# Shaping a nanobody against YggX

YggX is a small Fe(II) trafficking protein, and this version comes from Myxococcota. The site of interest combines a proline-rich loop with neighboring helices that offer aromatic and aliphatic side chains.

Target sequence: MNQARVVQCIKLGEELPGIPFQPLPTEFGKLLFEKVSMQAWQMWLRESPRLINTYRVDLQTAEGRAFLENQMKIFFGFEQGDMADTAWRPPEEG

Starting nanobody: QVQLVESGGGLVQPGRSLRLSCAASGYPVSWAYVAWYRQAPGKQRELVASIDYLGITEYADSVKGRFTISRDNGKNTVYLQMNSLKPEDTAVYYCNVGVPNYWGQGTQVTVSS

Here is the predicted structure of the unmutated complex.
């Protein structure tokens, strides 16, 4: 398996080494494989436990999985929107 | 380089169990969609069981209740526990990590009297 494959990373805006495997079997998983770099994927893997813990996401439910997938799409820029509060930019002035 | 090694196949009598292993190096299996496929002679390759990066599992109807996919992140290995084996389970079993057209040599499972 050739690890030298590069993608135009949607999150980081440059050509970078891609993920060597699809993380999901779906068409969205293929999109991640094609558009997201290894580096950006690692950023998501750091972020997703924060979301799961903060919102007590139950991955065994369709609702929990849909929430996390929606946040992933926003995180990488496939969809517009605001990340859940723990990941979004801090309020102005404190 | 990412490498995958399938093992654990063999010849067994009906009703017995086997555990297949898919050992990976170069990339954590917990970051990937990992699936077991099988192909019997003269048939198309079929999905048997899968686990995605979130740990969500799926099974083919023909094996549900008998086969269990699991992973050990410390050993970077995905397992397929195959219980109550039937002659119809005879096939070459392949581990795939969601890279199209990447297939190893697989591991042969033969279930016969």
């Amino acid at each position: 398996m050739n690890q030298a494959r590069v993608v135009q990373c949607i999150k980081l805006g440059e050509e970078l080494p891609g993920i060597p495997f699809q993380p999901l079997p779906t068409e969205f998983g293929k999109l991640l494989f094609e558009k997201v770099s290894m580096q950006a994927w690692q950023m998501w893997l750091r972020e997703s436990p924060r979301l799961i813990n903060t919102y007590r996401v139950d991955l065994q439910t369709a609702e929990g999985r849909a929430f996390l997938e929606n946040q992933m799409k926003i995180f990488f820029g496939f969809e517009q929107g605001d990340m859940a509060d723990t990941a979004w930019r801090p309020p102005e002035e404190g | 380089q990412v490498q995958l090694v399938e093992s654990g196949g063999g010849l067994v009598q009906p009703g017995r169990s086997l555990r297949l292993s898919c050992a990976a190096s170069g990339y954590p299996v917990s970051w990937a969609y990992v699936a077991w496929y099988r192909q019997a002679p003269g048939k198309q390759r079929e999905l048997v069981a899968s686990i995605d990066y979130l740990g969500i599992t799926e099974y083919a109807d023909s094996v549900k209740g008998r086969f269990t996919i699991s992973r050990d992140n410390g050993k970077n290995t995905v397992y397929l526990q195959m219980n109550s084996l039937k002659p119809e389970d005879t096939a070459v079993y392949y581990c795939n990590v969601g890279v199209p057209n990447y297939w190893g040599q697989g591991t042969q499972v033969t279930v016969s009297s």

None of these binders has been made or tested, so every structure and outcome is a computed prediction. Residues are numbered sequentially along each chain, without an antibody numbering scheme.

The starting nanobody meets the target loop, P20 to P25, with all three of its binding loops (CDRs), while CDR1 and CDR2 also reach the helices. It is our first working design, and a variant takes over that role only by improving on it.

## 1. A32G, D52N and Y53W

Problem: Does the variant with A32G, D52N and Y53W gain or lose affinity?

Solution: It loses predicted affinity. In the working design, A32 touches target F21 and D52 touches target L24. Binder Y53 lies among target P23, L24, W41, L45 and M72 and hydrogen-bonds to W44. The variant cannot be placed reliably, so no single replacement takes the blame.

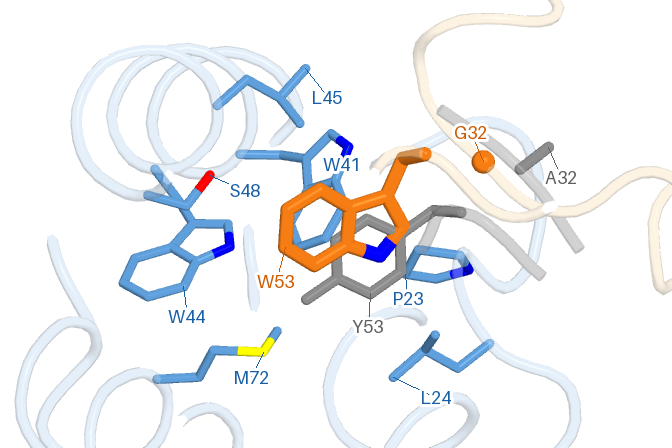
Y53W and A32G, with old side chains in gray, new ones in orange, and target residues including P23, W41 and W44 in blue. Dashes in these pictures mark polar contacts in a single prediction; the discussion ignores those that don't recur across predictions.

## 2. Y27R, Y33R and Y53F

Problem: Do Y27R, Y33R and Y53F leave binding intact?

Solution: No, they impair predicted binding. Binder Y27 originally rests against target P20, F21 and M38, and binder Y33 covers target P23 to P25. The new arrangement is uncertain. Arginine at 33 may suit that nonpolar stretch poorly, and phenylalanine at 53 lacks the hydroxyl that probably bonds to target W44.

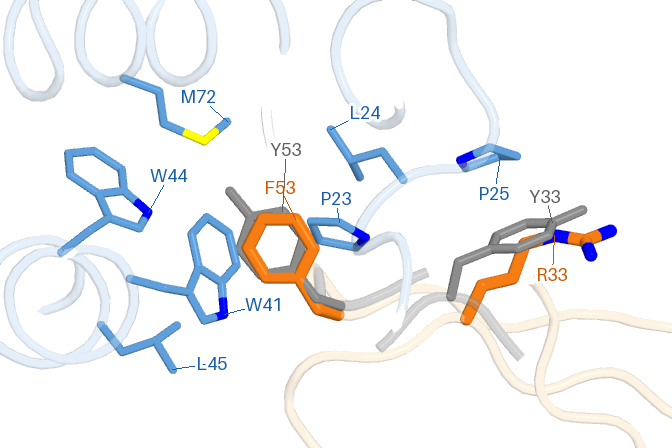
Y53F and Y33R with target P23, L24, P25 and W44.

## 3. E58K

Problem: Does E58K make this nanobody a weaker binder?

Solution: No, it is predicted to be a stronger one, and K58 joins the working design. Neither side chain at this CDR2 position keeps contact with the target. Elsewhere, binder W31 gains contact with target W41, while binder I56 loses target R65. These shifts do not clearly explain why reversing the charge helps.

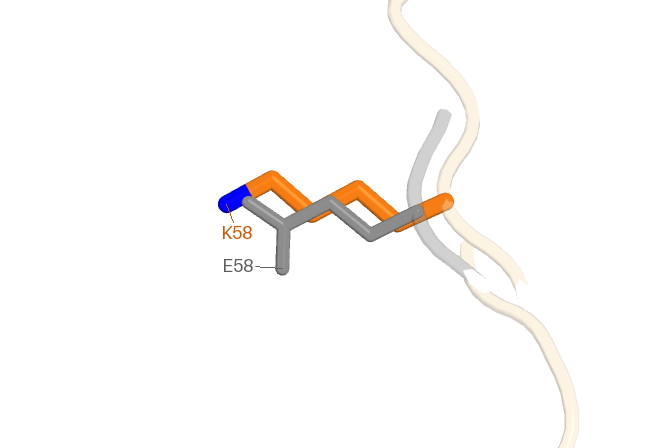
E58K, with no target residue near enough to draw.

## 4. Y33E

Problem: Does Y33E represent an improvement in binding?

Solution: No, a large predicted regression. In CDR1, Y33 makes a backbone hydrogen bond with target Q22 and lies against P23, L24 and P25. With glutamate, no dependable complex emerges. A likely reason is the cost of stripping water from a carboxylate beside prolines and leucine, which cannot compensate its charge.

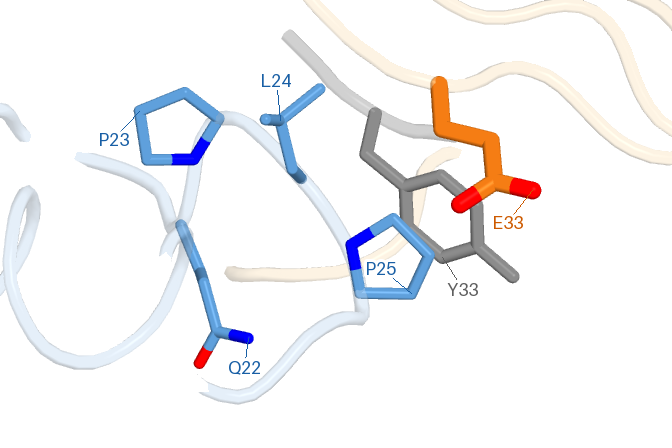
Y33E beside target Q22, P23, L24 and P25.

## 5. W31I, D52S and V97L

Problem: Which direction does binding move with W31I, D52S and V97L?

Solution: Sharply downward, by prediction. Binder W31 spans target F21, M38, W41, Q42 and L45, while binder D52 and V97 meet the target loop at L24 and F21, respectively. The variant has no clear placement. Isoleucine probably cannot cover as much surface as tryptophan, though the other replacements may contribute.

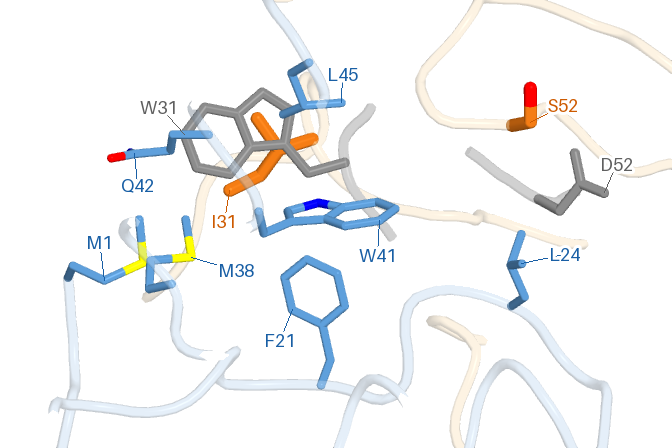
W31I and D52S with target F21, L24, M38, W41 and L45.

## 6. Y53W

Problem: Is binding worse or better with Y53W alone?

Solution: Much worse in the model. Binder Y53 bridges loop and helix, bonding backbone to backbone with target P23 and also hydrogen-bonding to target W44. Tryptophan leaves the binding mode unresolved. Its larger ring system has no hydroxyl, which suggests that this pocket needs a particular shape and polar group as well as aromatic character.

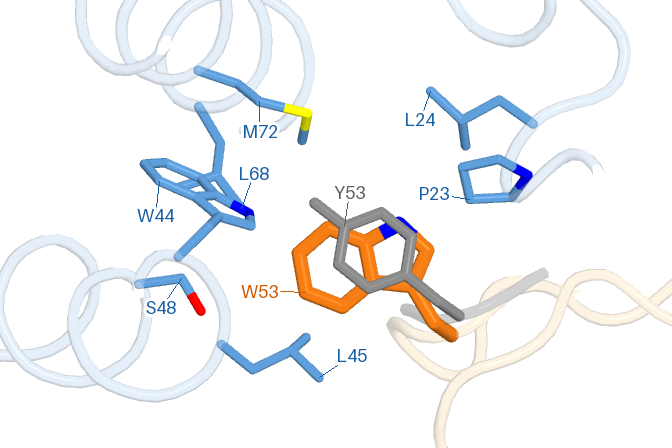
Y53W among target P23, L24, W44, L45 and M72.

## 7. N101T

Problem: Does the N101T variant gain or lose affinity?

Solution: It gains predicted affinity, so T101 is carried forward alongside K58. This CDR3 position has no lasting target contact before or after the replacement. Beta-branched threonine might influence the shape of the loop, but the contacts offer no explanation.

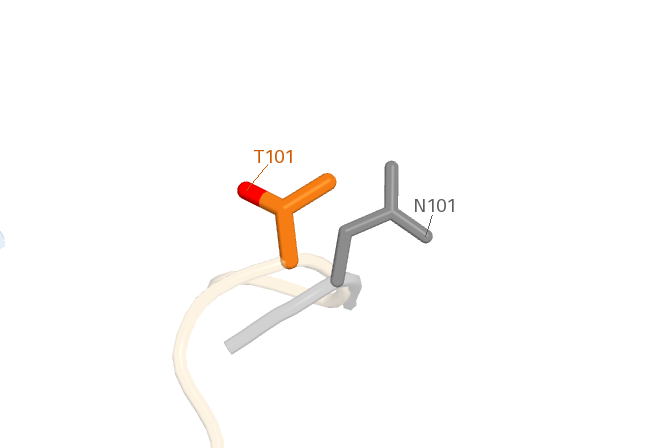
N101T, with no target residue within drawing range.

## 8. A32L and L54I

Problem: Does binding stay intact with A32L and L54I?

Solution: No, predicted binding is badly impaired. The binder's small A32 sits against target F21, and its L54 touches target L59 and L68. The variant yields no trustworthy structure of the complex. Leucine may crowd position 32, or isoleucine's earlier branch may fit poorly at 54; this pair cannot separate the two.

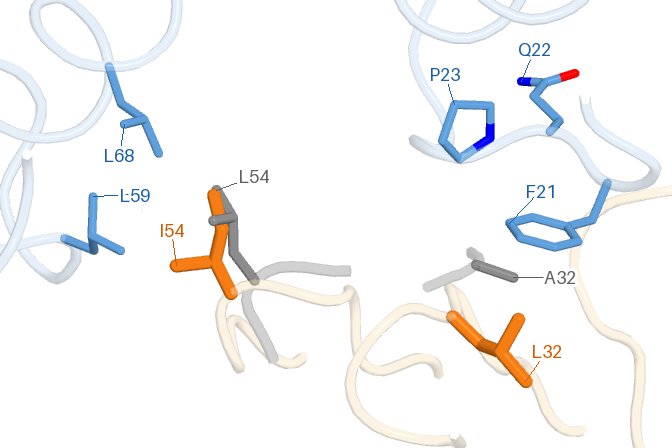
L54I and A32L with target F21, L59 and L68.

## 9. Y27F and Y33N

Problem: Do Y27F and Y33N make the binder weaker?

Solution: Yes, far weaker by prediction. These CDR1 tyrosines cover the target loop, Y27 at P20 and F21, and Y33 at P23 to P25. Their replacements cannot be located with confidence. Phenylalanine keeps a ring, so polar asparagine is the likelier culprit, echoing Y33E, although it is not isolated here.

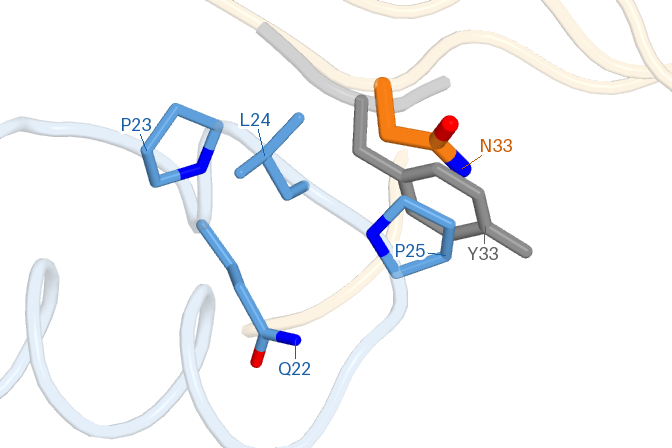
Y33N beside target Q22 through P25.

## 10. L54F

Problem: Is L54F an improvement?

Solution: No, it is a major predicted setback. Phenylalanine keeps leucine's contacts with target L59 and L68 and adds L24, R65 and M72. However, binder W31 loses target F21 and M38, along with its backbone hydrogen bond to target W41. In these surroundings, the larger ring seems to gain contact for CDR2 at the expense of CDR1.

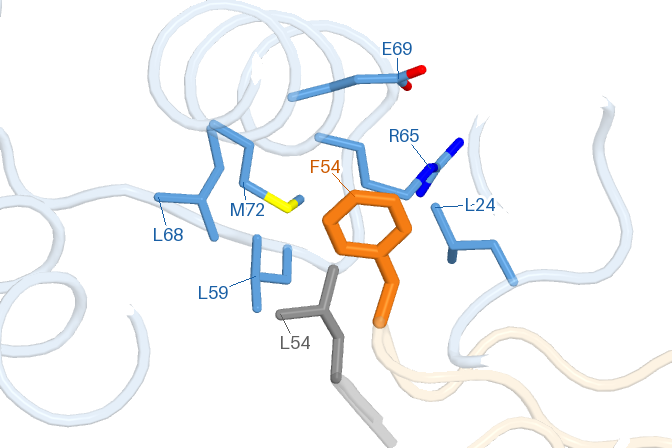
L54F among target L24, L59, R65, L68 and M72.

## 11. Y53V, L54Y and I56V

Problem: Which way does binding move with Y53V, L54Y and I56V?

Solution: Predicted binding falls steeply. In the working design, Y53 fills the space by target W41 and L45, L54 meets target L59 and L68, and I56 also touches L59. No convincing fit remains. Valine at 53 gives up both ring and hydroxyl, while tyrosine at 54 may push a polar group into nonpolar surroundings.

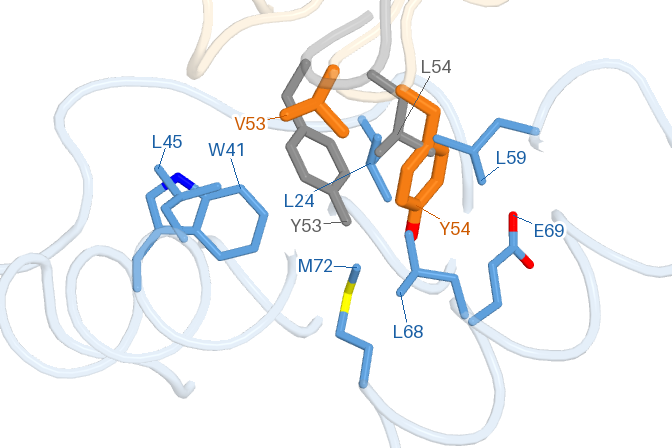
Y53V and L54Y with target W41, L45, L59 and L68.

## 12. Y27V, W31P and Y102V

Problem: Is binding worse or better with Y27V, W31P and Y102V?

Solution: Far worse, as computed. Binder Y27 contacts target P20 and F21, binder Y102 only grazes P20, and binder W31 reaches from the target loop onto the helix bearing W41. The variant's position is uncertain. Proline is a plausible cause, since it removes that broad ring and restricts the CDR1 backbone.

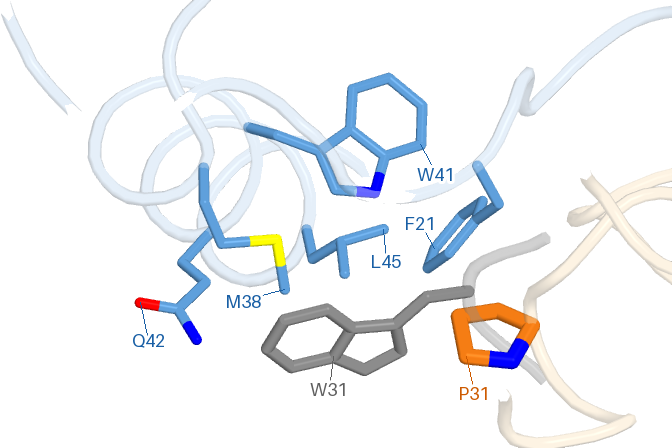
W31P with target F21, M38, W41, Q42 and L45.

## 13. Y53S, L54P and Y102N

Problem: Is affinity gained or lost with Y53S, L54P and Y102N?

Solution: Much of the predicted affinity is lost. Binder Y102 is peripheral, but Y53 and L54 supply much of CDR2's contact with the target helices, including W41, L45 and L68. The variant finds no reliable orientation. Serine probably leaves the tyrosine pocket empty, and proline may distort the adjoining backbone.

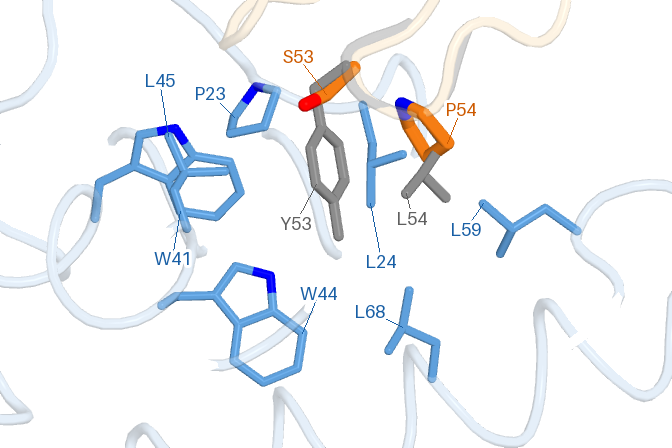
Y53S and L54P, overlaid on the earlier design's pose, with target P23, W41, W44, L59 and L68.

## 14. A32M and V34T

Problem: Do A32M and V34T preserve binding?

Solution: No, modelled binding suffers greatly. Binder M32 still touches target F21, and position 34 stays out of the interface. Binder Y27 gains target M38, but W31 loses contact with target F21 and W41, and Y33 loses its backbone bond to target Q22. Either extra bulk at 32 or polarity at 34 could be shifting CDR1.

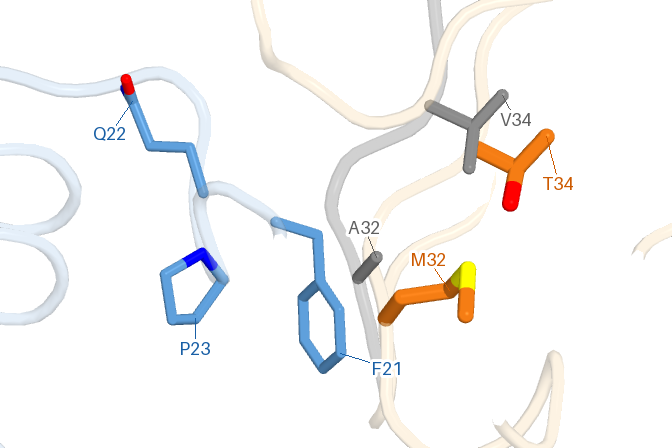
A32M and V34T near target F21, Q22 and P23.

## 15. L54F, I56A and T57I

Problem: Do L54F, I56A and T57I make a weaker binder?

Solution: No, a stronger one by prediction, and all three enter the working design. Binder F54 reaches target L24, R65, E69 and M72 as well as L59 and L68. Binder A56 gives up target L59 and just brushes R65, while I57 makes no persistent contact. Binder Y33 trades packing against target P23 for a backbone bond, and W31 loses target Q42 and its hydrogen bond to W41.

Since L54F alone fares badly, its neighbors evidently matter. A smaller residue at 56 may make room for the ring, but a contribution from I57 is also possible.

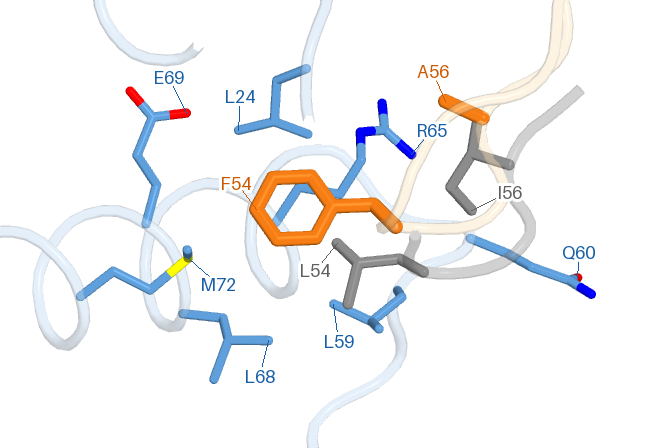
L54F and I56A with target L24, L59, R65, L68, E69 and M72.

## 16. F54Y

Problem: Does F54Y improve binding?

Solution: No, it brings a severe computed regression. Binder F54 nestles against target L24, L59, L68 and M72, with R65 and E69 alongside. Adding just a hydroxyl leaves no well-defined complex. The pocket probably lacks either the space or a well-placed hydrogen-bond partner for it.

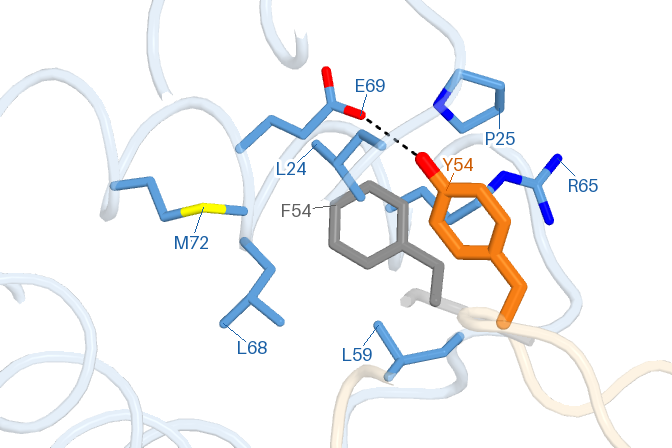
F54Y among target L24, L59, L68, E69 and M72.

## 17. Y27R and Y33V

Problem: In which direction do Y27R and Y33V move binding?

Solution: Upward in the prediction, and both are kept. Binder R27 retains contact with target P20 and F21, plausibly through its aliphatic stem. Binder V33 keeps target L24, P25 and the backbone bond to Q22, though not the one to P23. Target P20 gains binder W31 and loses binder V2.

Neither position therefore requires a ring. Y27R also appears in design 2, which suggests that the trouble there comes from its companions, although the surrounding sequence has since changed.

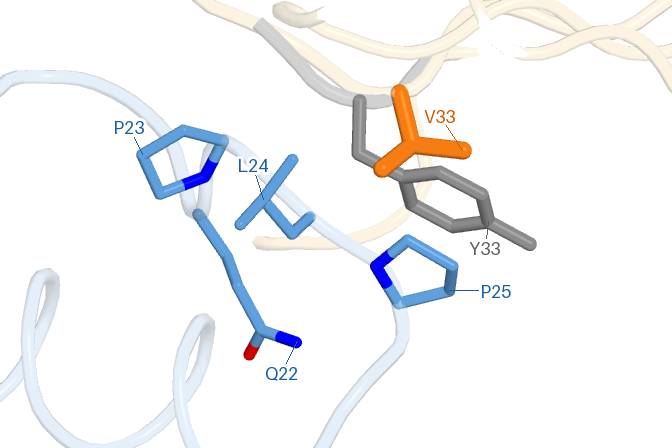
Y33V against target Q22, P23, L24 and P25.

## 18. D52Y, Y53P and Y102S

Problem: Is binding better or worse with D52Y, Y53P and Y102S?

Solution: It is expected to be far worse. Binder D52 lies against target L24 and P25, Y53 bonds to target P23 and W44, and Y102 merely skims target F21. The variant cannot be positioned reliably. Proline lacks both tyrosine's aromatic side chain and a backbone NH, making it a likely cause, though bulk at 52 may also hurt.

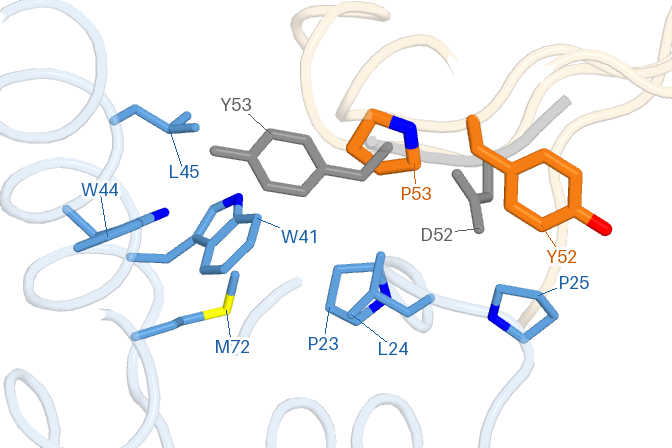
Y53P and D52Y with target P23, L24, P25, W41 and W44.

## What YggX wants from a binder

The best overall is design 17, predicted to bind far better than the start. It carries Y27R, Y33V, L54F, I56A, T57I, E58K and N101T.

Final sequence: QVQLVESGGGLVQPGRSLRLSCAASGRPVSWAVVAWYRQAPGKQRELVASIDYFGAIKYADSVKGRFTISRDNGKNTVYLQMNSLKPEDTAVYYCNVGVPTYWGQGTQVTVSS

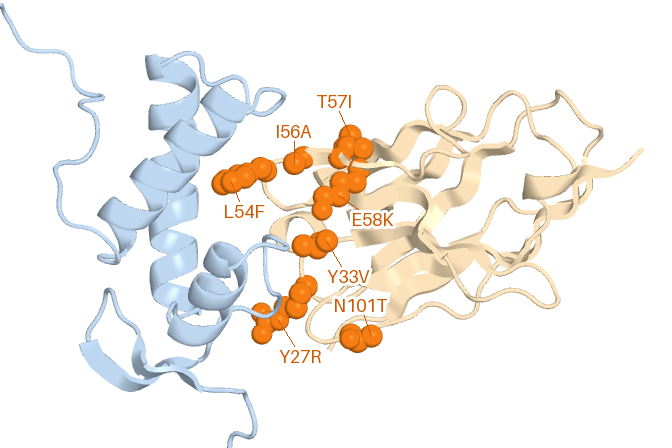
The final complex, with the target in pale blue, the binder in pale orange and side chains that differ from the start as orange spheres.

The predictions favor aromatic side chains that bridge the target's loop and helices. Binder Y53 combines nonpolar packing with hydrogen bonds to target P23 and W44, and binder W31 covers target P20, M38, W41 and L45. Every design replacing either fares worse, although W31 is never changed alone. Phenylalanine suits position 54, facing target L68 and M72, when accompanied by A56 and I57.

Along the target loop, the favored binder keeps a small alanine at 32, aspartate at 52, and valine or tyrosine at 33 to cover target L24 and P25. Position 27 accepts tyrosine or arginine. In CDR3, V97, V99 and P100 together cover target F21 and F33, and the backbones of binder V33 and V99 both bond to target Q22. Binder K58 and T101 help without steady contact.

The predictions argue against charged or small polar residues at 33, a hydroxyl at 54, and enlarging 54 without changing its neighbors. Less certainly, because the evidence comes from combined replacements, they also discourage bulk at 32 and proline at 31, 53 or 54.